Biochemist: The target is a Trm112 family protein from Bacteroidota, with this sequence: MRYETIEKLCCPFDKADLNLRAITVAEKNVIEGLLICQKCNRVYIIVSGIPIMNPDEYRDFKLEQAMMDKWNTYLQEKGEAPLLIMEDIEKCTNELA

The starting design is an 86-residue minibinder: HNLLEVLIISKMRMRRAYKNGDVKEMKRTRNDMKKPVKKFGSIYAIFMLNLFNIVLQLVEEYGPKAEKAVEEAFENMDQVIKDAMN

This is the structural model for those sequences.
């Protein structure tokens, strides 16, 4: 899906803006990556060029975890920061709670 | 109907509703995809439901200004159907 289209999307839970982290890109299309809600920090994966933004009951978290592990290995090989796991995000944002 | 027939029929119904500007029918089409997702347990049905939700989000937020993004979503639906055939 093109960057321009992804920029129009919002969090399906709270309609907040999303931060994109592209992992695999082809010609201005994001093939694999993450969308992270700026408000609730929910994480939505992009796989095969499609953002997966369905409610939890229509998600395959086992598949999503496997994809994130693959992407973290790829990023480590490039010397880039790893993807934030939802648990790690919550830990960092709750440092003062 | 089998999975492939459901995907093709549902996509055609969504495209027709979009062309007619019939947002209520678009919402009915999206909602009617929920049962096939549960019935088939297929990633392709999940992708199709997801793309219907993306089209609705674009139409409701941007109206005609999202035509390019909506057409891209329909291209992705065509690809989902092609992948389901293999």
């Amino acid at each position: 899906m093109r960057y321009e289209t992804i920029e129009k999307l919002c969090c399906p839970f709270d309609k907040a803006d999303l931060n994109l982290r592209a992992i695999t890109v082809a010609e201005k299309n994001v093939i694999e990556g993450l969308l992270i809600c700026q408000k609730c920090n929910r994480v939505y994966i992009i796989v095969s060029g499609i953002p997966i933004m369905n409610p939890d009951e229509y998600r395959d978290f086992k598949l999503e975890q496997a994809m994130m592990d693959k992407w973290n290995t790829y990023l480590q090989e490039k010397g880039e920061a790893p993807l934030l796991i939802m648990e790690d995000i919550e830990k960092c944002t709750n440092e003062l709670a | 109907h089998n999975l492939l027939e459901v995907l093709i029929i549902s996509k055609m119904r969504m495209r027709r509703a979009y062309k007619n500007g019939d947002v209520k029918e678009m919402k009915r089409t999206r909602n009617d995809m929920k049962k096939p997702v549960k019935k088939f347990g297929s990633i392709y049905a999940i992708f199709m439901l997801n793309l219907f939700n993306i089209v609705l989000q674009l139409v409701e937020e941007y109206g005609p200004k999202a035509e390019k993004a909506v057409e891209e979503a329909f291209e992705n639906m065509d690809q989902v159907i092609k992948d389901a055939m293999n």

Where does it sit?

Structural biologist: Mostly on loops, along the target's stretch from Met1 to Cys10 and another from Val47 to Leu63. All structures and binding outcomes here are computational estimates, and none has been measured.

Biochemist: What happens with tryptophan in place of the binder's Phe47 and Glu72, and serine in place of Asn76?

Structural biologist: Phe47, on helix 3, lies against target Val47, Ile50 and Ile52. On helix 4, Glu72 holds target Met1, Arg2 and Thr5, while Asn76 grazes the surface. Predicted binding is weaker. The binder shifts, bringing Trp47 to target Pro12 and Phe13, and Trp72 to target Ile50 and Ile52. Losing the Glu72 salt bridge may contribute.

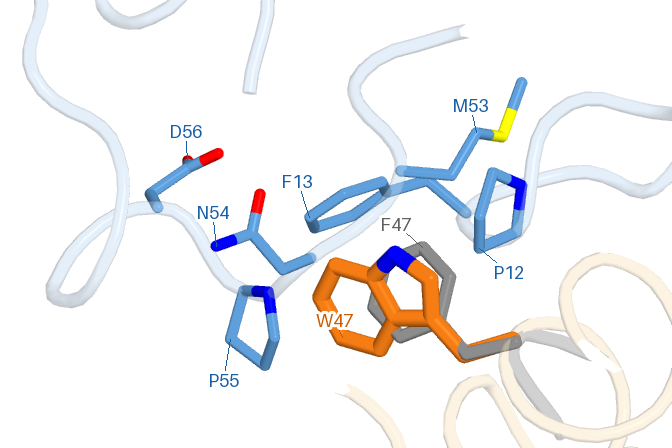
Tryptophan in place of Phe47 near target Pro12, Phe13 and Asn54, with the old side chain gray, the new orange and target residues blue. Here and below, any dashes link polar atoms that lie close in one sampled model; a bond that most other predictions lack is treated as absent in the text.

Biochemist: And valine in place of Ile46, phenylalanine in place of Leu49 and glutamine in place of Ala69?

Structural biologist: On helix 3, Ile46's backbone hydrogen-bonds to target Asn54, and Leu49 meets target Tyr58. Ala69, on helix 4, rests against target Thr5 and Lys8. This mutant comes out far behind in the prediction. It has no reliable placement, so I cannot single out a cause.

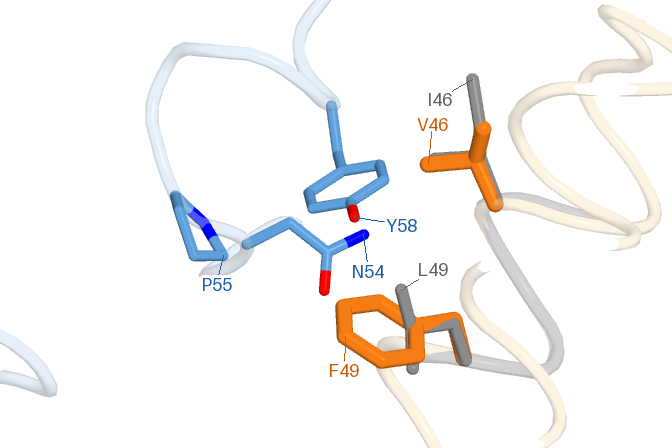
Valine in place of Ile46 and phenylalanine in place of Leu49, near target Asn54 and Tyr58.

Biochemist: What about lysine in place of Ile54?

Structural biologist: That helix 3 residue lightly touches target Met1, Leu9 and Pro51. The substitution is expected to hurt greatly. No dependable pose emerges, but a charge probably suits those nonpolar neighbours poorly.

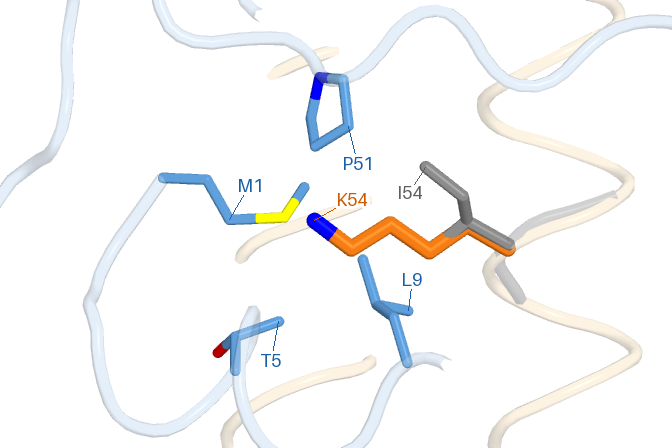
Lysine in place of Ile54, near target Met1, Leu9 and Pro51.

Biochemist: And lysine in place of Phe47?

Structural biologist: That removes the ring from target Val47, Ile50 and Ile52. Predicted binding is stronger, and this becomes the working design. Lys47 finds no steady partner, but binder Ile54 gains contact with target Met53. Perhaps losing the ring lets the helix settle better.

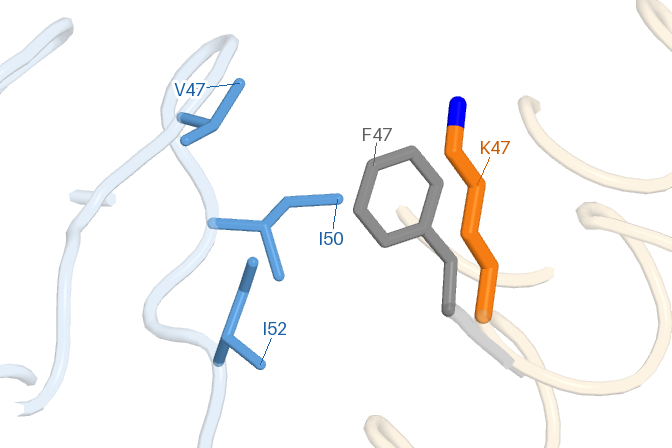
Lysine in place of Phe47, near target Val47, Ile50 and Ile52.

Biochemist: From there, aspartate in place of Ala69?

Structural biologist: The alanine sits against target Thr5 and Lys8. Predicted binding is essentially unchanged, so the working design stays. Asp69 forms salt bridges with target Arg2 and Lys8 and a hydrogen bond to Thr5. Binder Gln57 loses packing on target Leu9 and Cys10, which may offset that gain.

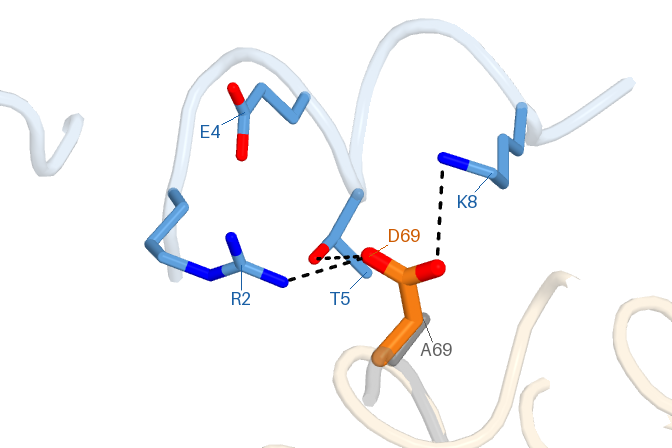
Aspartate in place of Ala69, near target Arg2, Thr5 and Lys8.

Biochemist: What of aspartate in place of Ala66, serine in place of Ala69 and isoleucine in place of Ala73?

Structural biologist: Flanking Ala69 on helix 4, Ala66 just reaches target Lys8, and Ala73 target Met1. The mutant comes out level in the prediction and is set aside. Asp66 pairs with target Lys8, Ser69 hydrogen-bonds to target Arg2, Thr5 and Lys8, and Ile73 meets target Met1. The polar bonds may only repay the cost of displacing water.

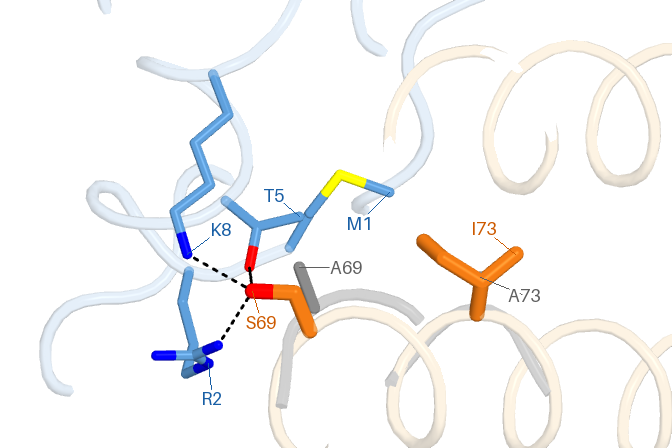
Serine in place of Ala69 and isoleucine in place of Ala73, near target Met1, Arg2, Thr5 and Lys8.

Biochemist: Aspartate in place of Asn53, lysine in place of Glu72 and histidine in place of Asn76?

Structural biologist: Asn53, on helix 3, hydrogen-bonds to target Asn54, Glu72 pairs with target Arg2, and Asn76 now touches target Ile50. The modelled interaction gets much weaker, leaving no trustworthy pose. Lysine could repel that arginine, though the other substitutions may share the blame.

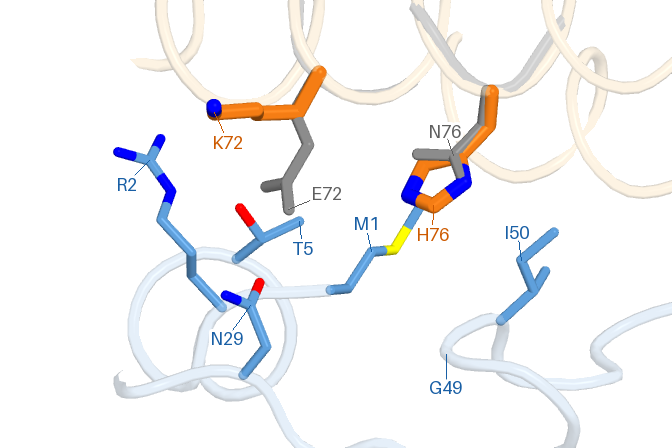
Lysine in place of Glu72 and histidine in place of Asn76, near target Met1, Arg2 and Ile50.

Biochemist: How about glutamate in place of Asn53 with leucine in place of Ala69?

Structural biologist: The old residues engage target Asn54, and target Thr5 and Lys8, respectively. The pair is predicted to be severely damaging. The binder's position becomes uncertain, so crowding by leucine and an unwelcome charge at position 53 are only guesses.

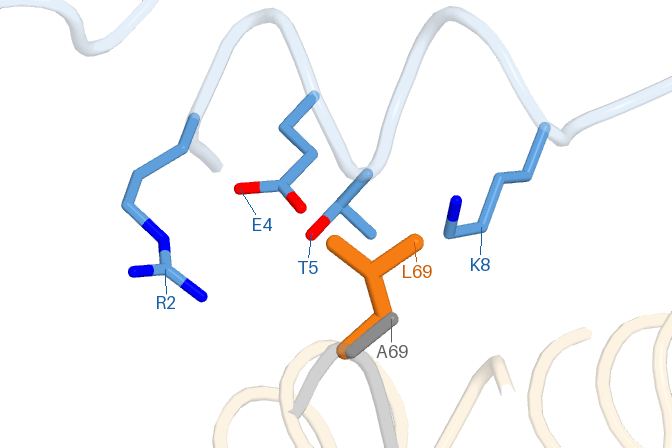
Leucine in place of Ala69, near target Thr5 and Lys8.

Biochemist: And tryptophan in place of Lys34, tyrosine in place of Leu49 and glutamine in place of Lys68?

Structural biologist: Lys34, on helix 2, and Leu49 both press against target Tyr58, while Lys68, on helix 4, skims target Arg2 and Glu4. Predicted binding is far weaker, with no convincing arrangement. Two new rings may be too bulky around that target tyrosine.

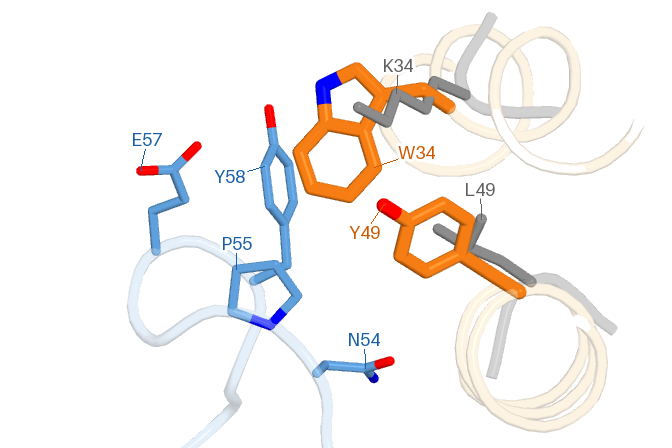
Tyrosine in place of Leu49 and tryptophan in place of Lys34, near target Asn54 and Tyr58.

Biochemist: What about isoleucine in place of Asn53, asparagine in place of Glu61 and aspartate in place of Ala69?

Structural biologist: Asn53 bonds to target Asn54, Glu61 on helix 3 has no stable partner, and Ala69 meets target Thr5 and Lys8. This mutant comes out ahead in the prediction, and all three substitutions enter the working design. Asp69 again bridges target Arg2 and Lys8, while Ile53 and Asn61 make only glancing contact. Binder Lys47 now reaches target Ser48 and Ile50, and Ile46 meets target Ile52. Since Asp69 alone makes no difference, the others probably matter, perhaps by reseating helix 3.

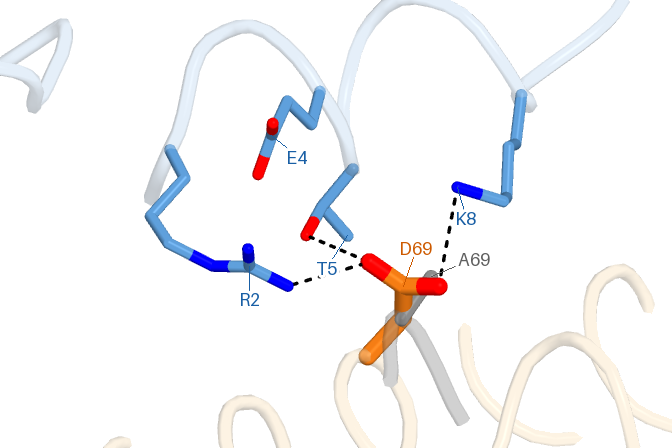
Aspartate in place of Ala69, beside target Arg2, Glu4, Thr5 and Lys8.

Biochemist: Then alanine in place of Gly41 and glutamine in place of Ile54?

Structural biologist: Gly41 is a loop residue without a steady target contact, and Ile54 now nestles against target Met1, Leu9 and Pro51. The change is expected to hurt badly. Gln54 keeps target Leu9 and bonds to the backbone of Pro51, but loses Met1, and binder Lys47 loses its contacts. As with lysine, polarity seems unsuitable here, although Ala41 could also strain the loop.

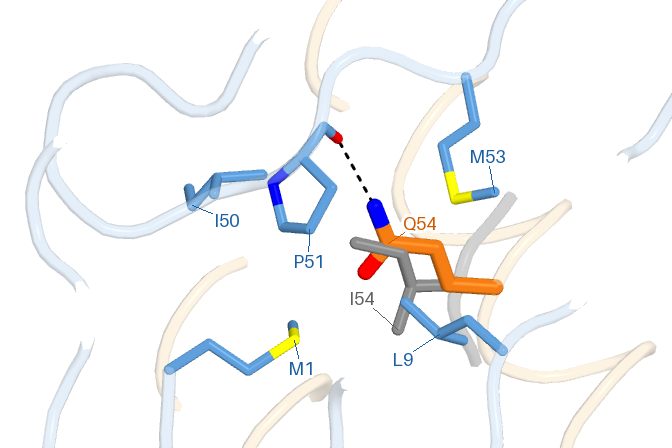
Glutamine in place of Ile54, near target Met1, Leu9 and Pro51.

Biochemist: Aspartate in place of Gln57?

Structural biologist: From helix 3, Gln57 hydrogen-bonds to the backbone of target Cys10. The modelled interaction gets weaker. Asp57 also bonds there and adds contact with target Leu9, so the contacts don't explain it. Partly burying a charge may be costly.

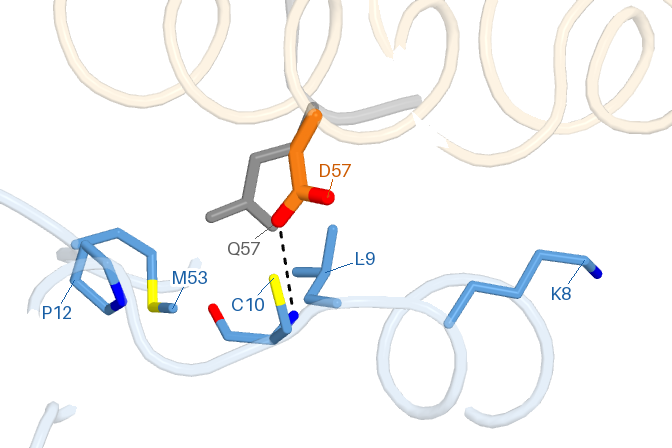
Aspartate in place of Gln57, near target Leu9 and Cys10.

Biochemist: And alanine in place of Asn50 with histidine in place of Tyr62?

Structural biologist: Both are on helix 3. Asn50 touches target Ile52 and hydrogen-bonds to Met53 and Asn54, while Tyr62 leans on target Lys8. The pair is predicted to be advantageous and joins the working design. Ala50 keeps target Ile52 and bonds through its backbone to target Asn54, and His62 adds a bond to the backbone of target Lys8. Binder Lys38 also gains one to the backbone of target Glu57. A closer fit is plausible, but neither substitution can be credited alone.

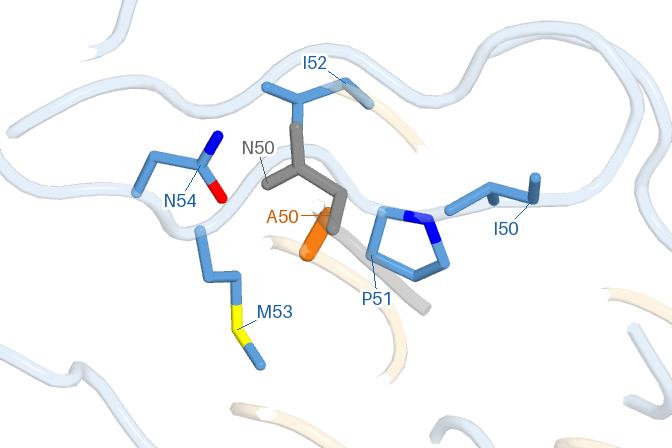
Alanine in place of Asn50, near target Ile52, Met53 and Asn54.

Biochemist: What does valine in place of Leu51 do?

Structural biologist: This helix 3 leucine contacts target Ile50. Predicted binding hardly moves, so leucine stays. Valine reaches the same partner, suggesting that a smaller nonpolar group suffices.

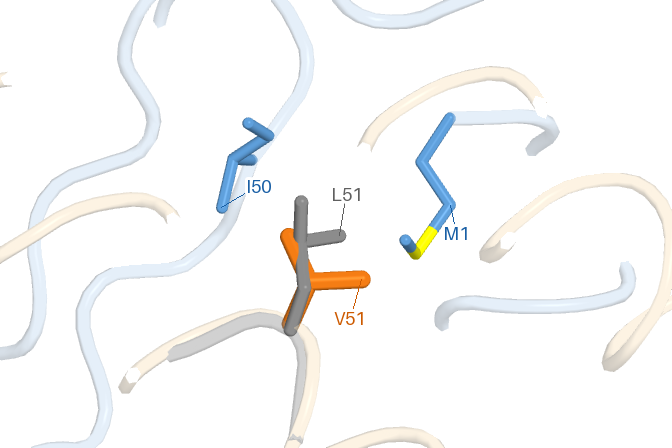
Valine in place of Leu51, near target Met1 and Ile50.

Biochemist: And valine in place of Ile54?

Structural biologist: Isoleucine still covers target Met1, Leu9 and Pro51. Valine is predicted to be tolerated, without a gain, and is not kept. It loses the proline but holds the other two, probably because it stays nonpolar, unlike lysine or glutamine.

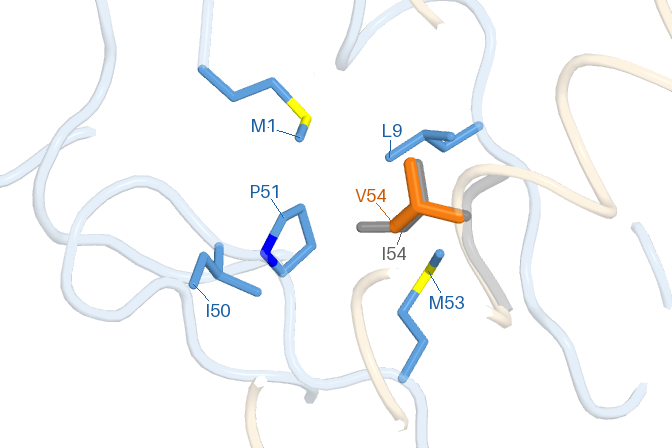
Valine in place of Ile54, near target Met1, Leu9 and Pro51.

Biochemist: What about isoleucine in place of Lys38 and tyrosine in place of Asn76?

Structural biologist: Lys38, on helix 2, engages target Glu57 and Tyr58, while Asn76 only brushes the target around Met1 and Ile50. The modelled interaction is about as strong as before, and the working design stands. Tyr76 lies against target Met1, Gly49 and Ile50 and bonds to the methionine's backbone, but Ile38 gives up target Glu57. The effects may cancel.

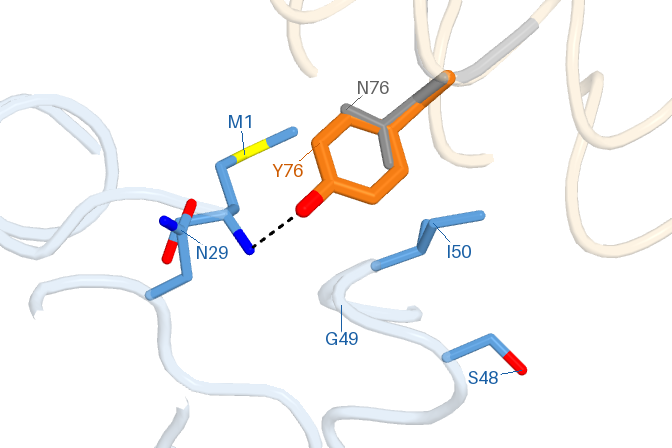
Tyrosine in place of Asn76, near target Met1, Gly49 and Ile50.

Biochemist: Which design is best overall?

Structural biologist: The one carrying Lys47, Ala50, Ile53, Asn61, His62 and Asp69: HNLLEVLIISKMRMRRAYKNGDVKEMKRTRNDMKKPVKKFGSIYAIKMLALFIIVLQLVENHGPKAEKDVEEAFENMDQVIKDAMN

Its predicted binding is far stronger than the starting design's, and its interface is modelled with confidence.

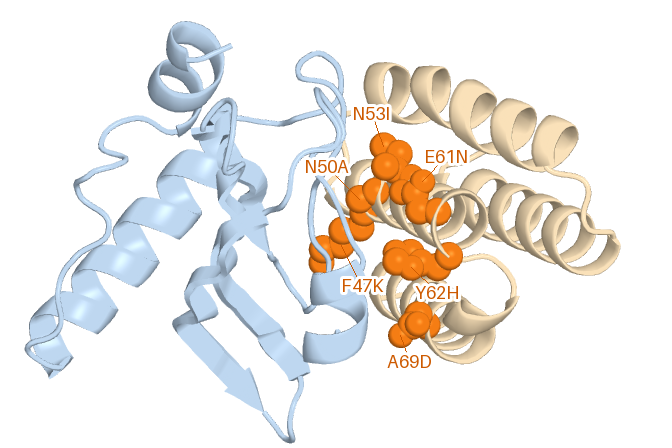
The whole final complex, with the target pale blue, the binder pale orange and side chains that differ from the start as orange spheres.

Biochemist: So what does this target want from a binder?

Structural biologist: The predictions favor a largely nonpolar face on helix 3: isoleucine or valine at 54 against target Met1 and Leu9, leucine or valine at 51 against target Ile50, and Ile46, Ala50 and Ile53 along target Ile52 and Asn54. Around it they favor hydrogen bonds, from Gln57 and His62 to the target backbone, and from lysine, preferred over phenylalanine at 47, to target Ser48. On helix 4, acidic Asp69 and Glu72 complement the target's Arg2 and Lys8 patch, though alanine also serves at 69. Binder Lys34, Val37, Lys38 and Leu49 surround target Tyr58.

The predictions disfavor charged or polar residues at binder position 54 and aspartate at 57. Less certainly, since those substitutions come in groups, they disfavor replacing Glu72, acids at 53, large side chains at 69 and aromatic rings at 49. Extra contacts alone do not guarantee stronger predicted binding.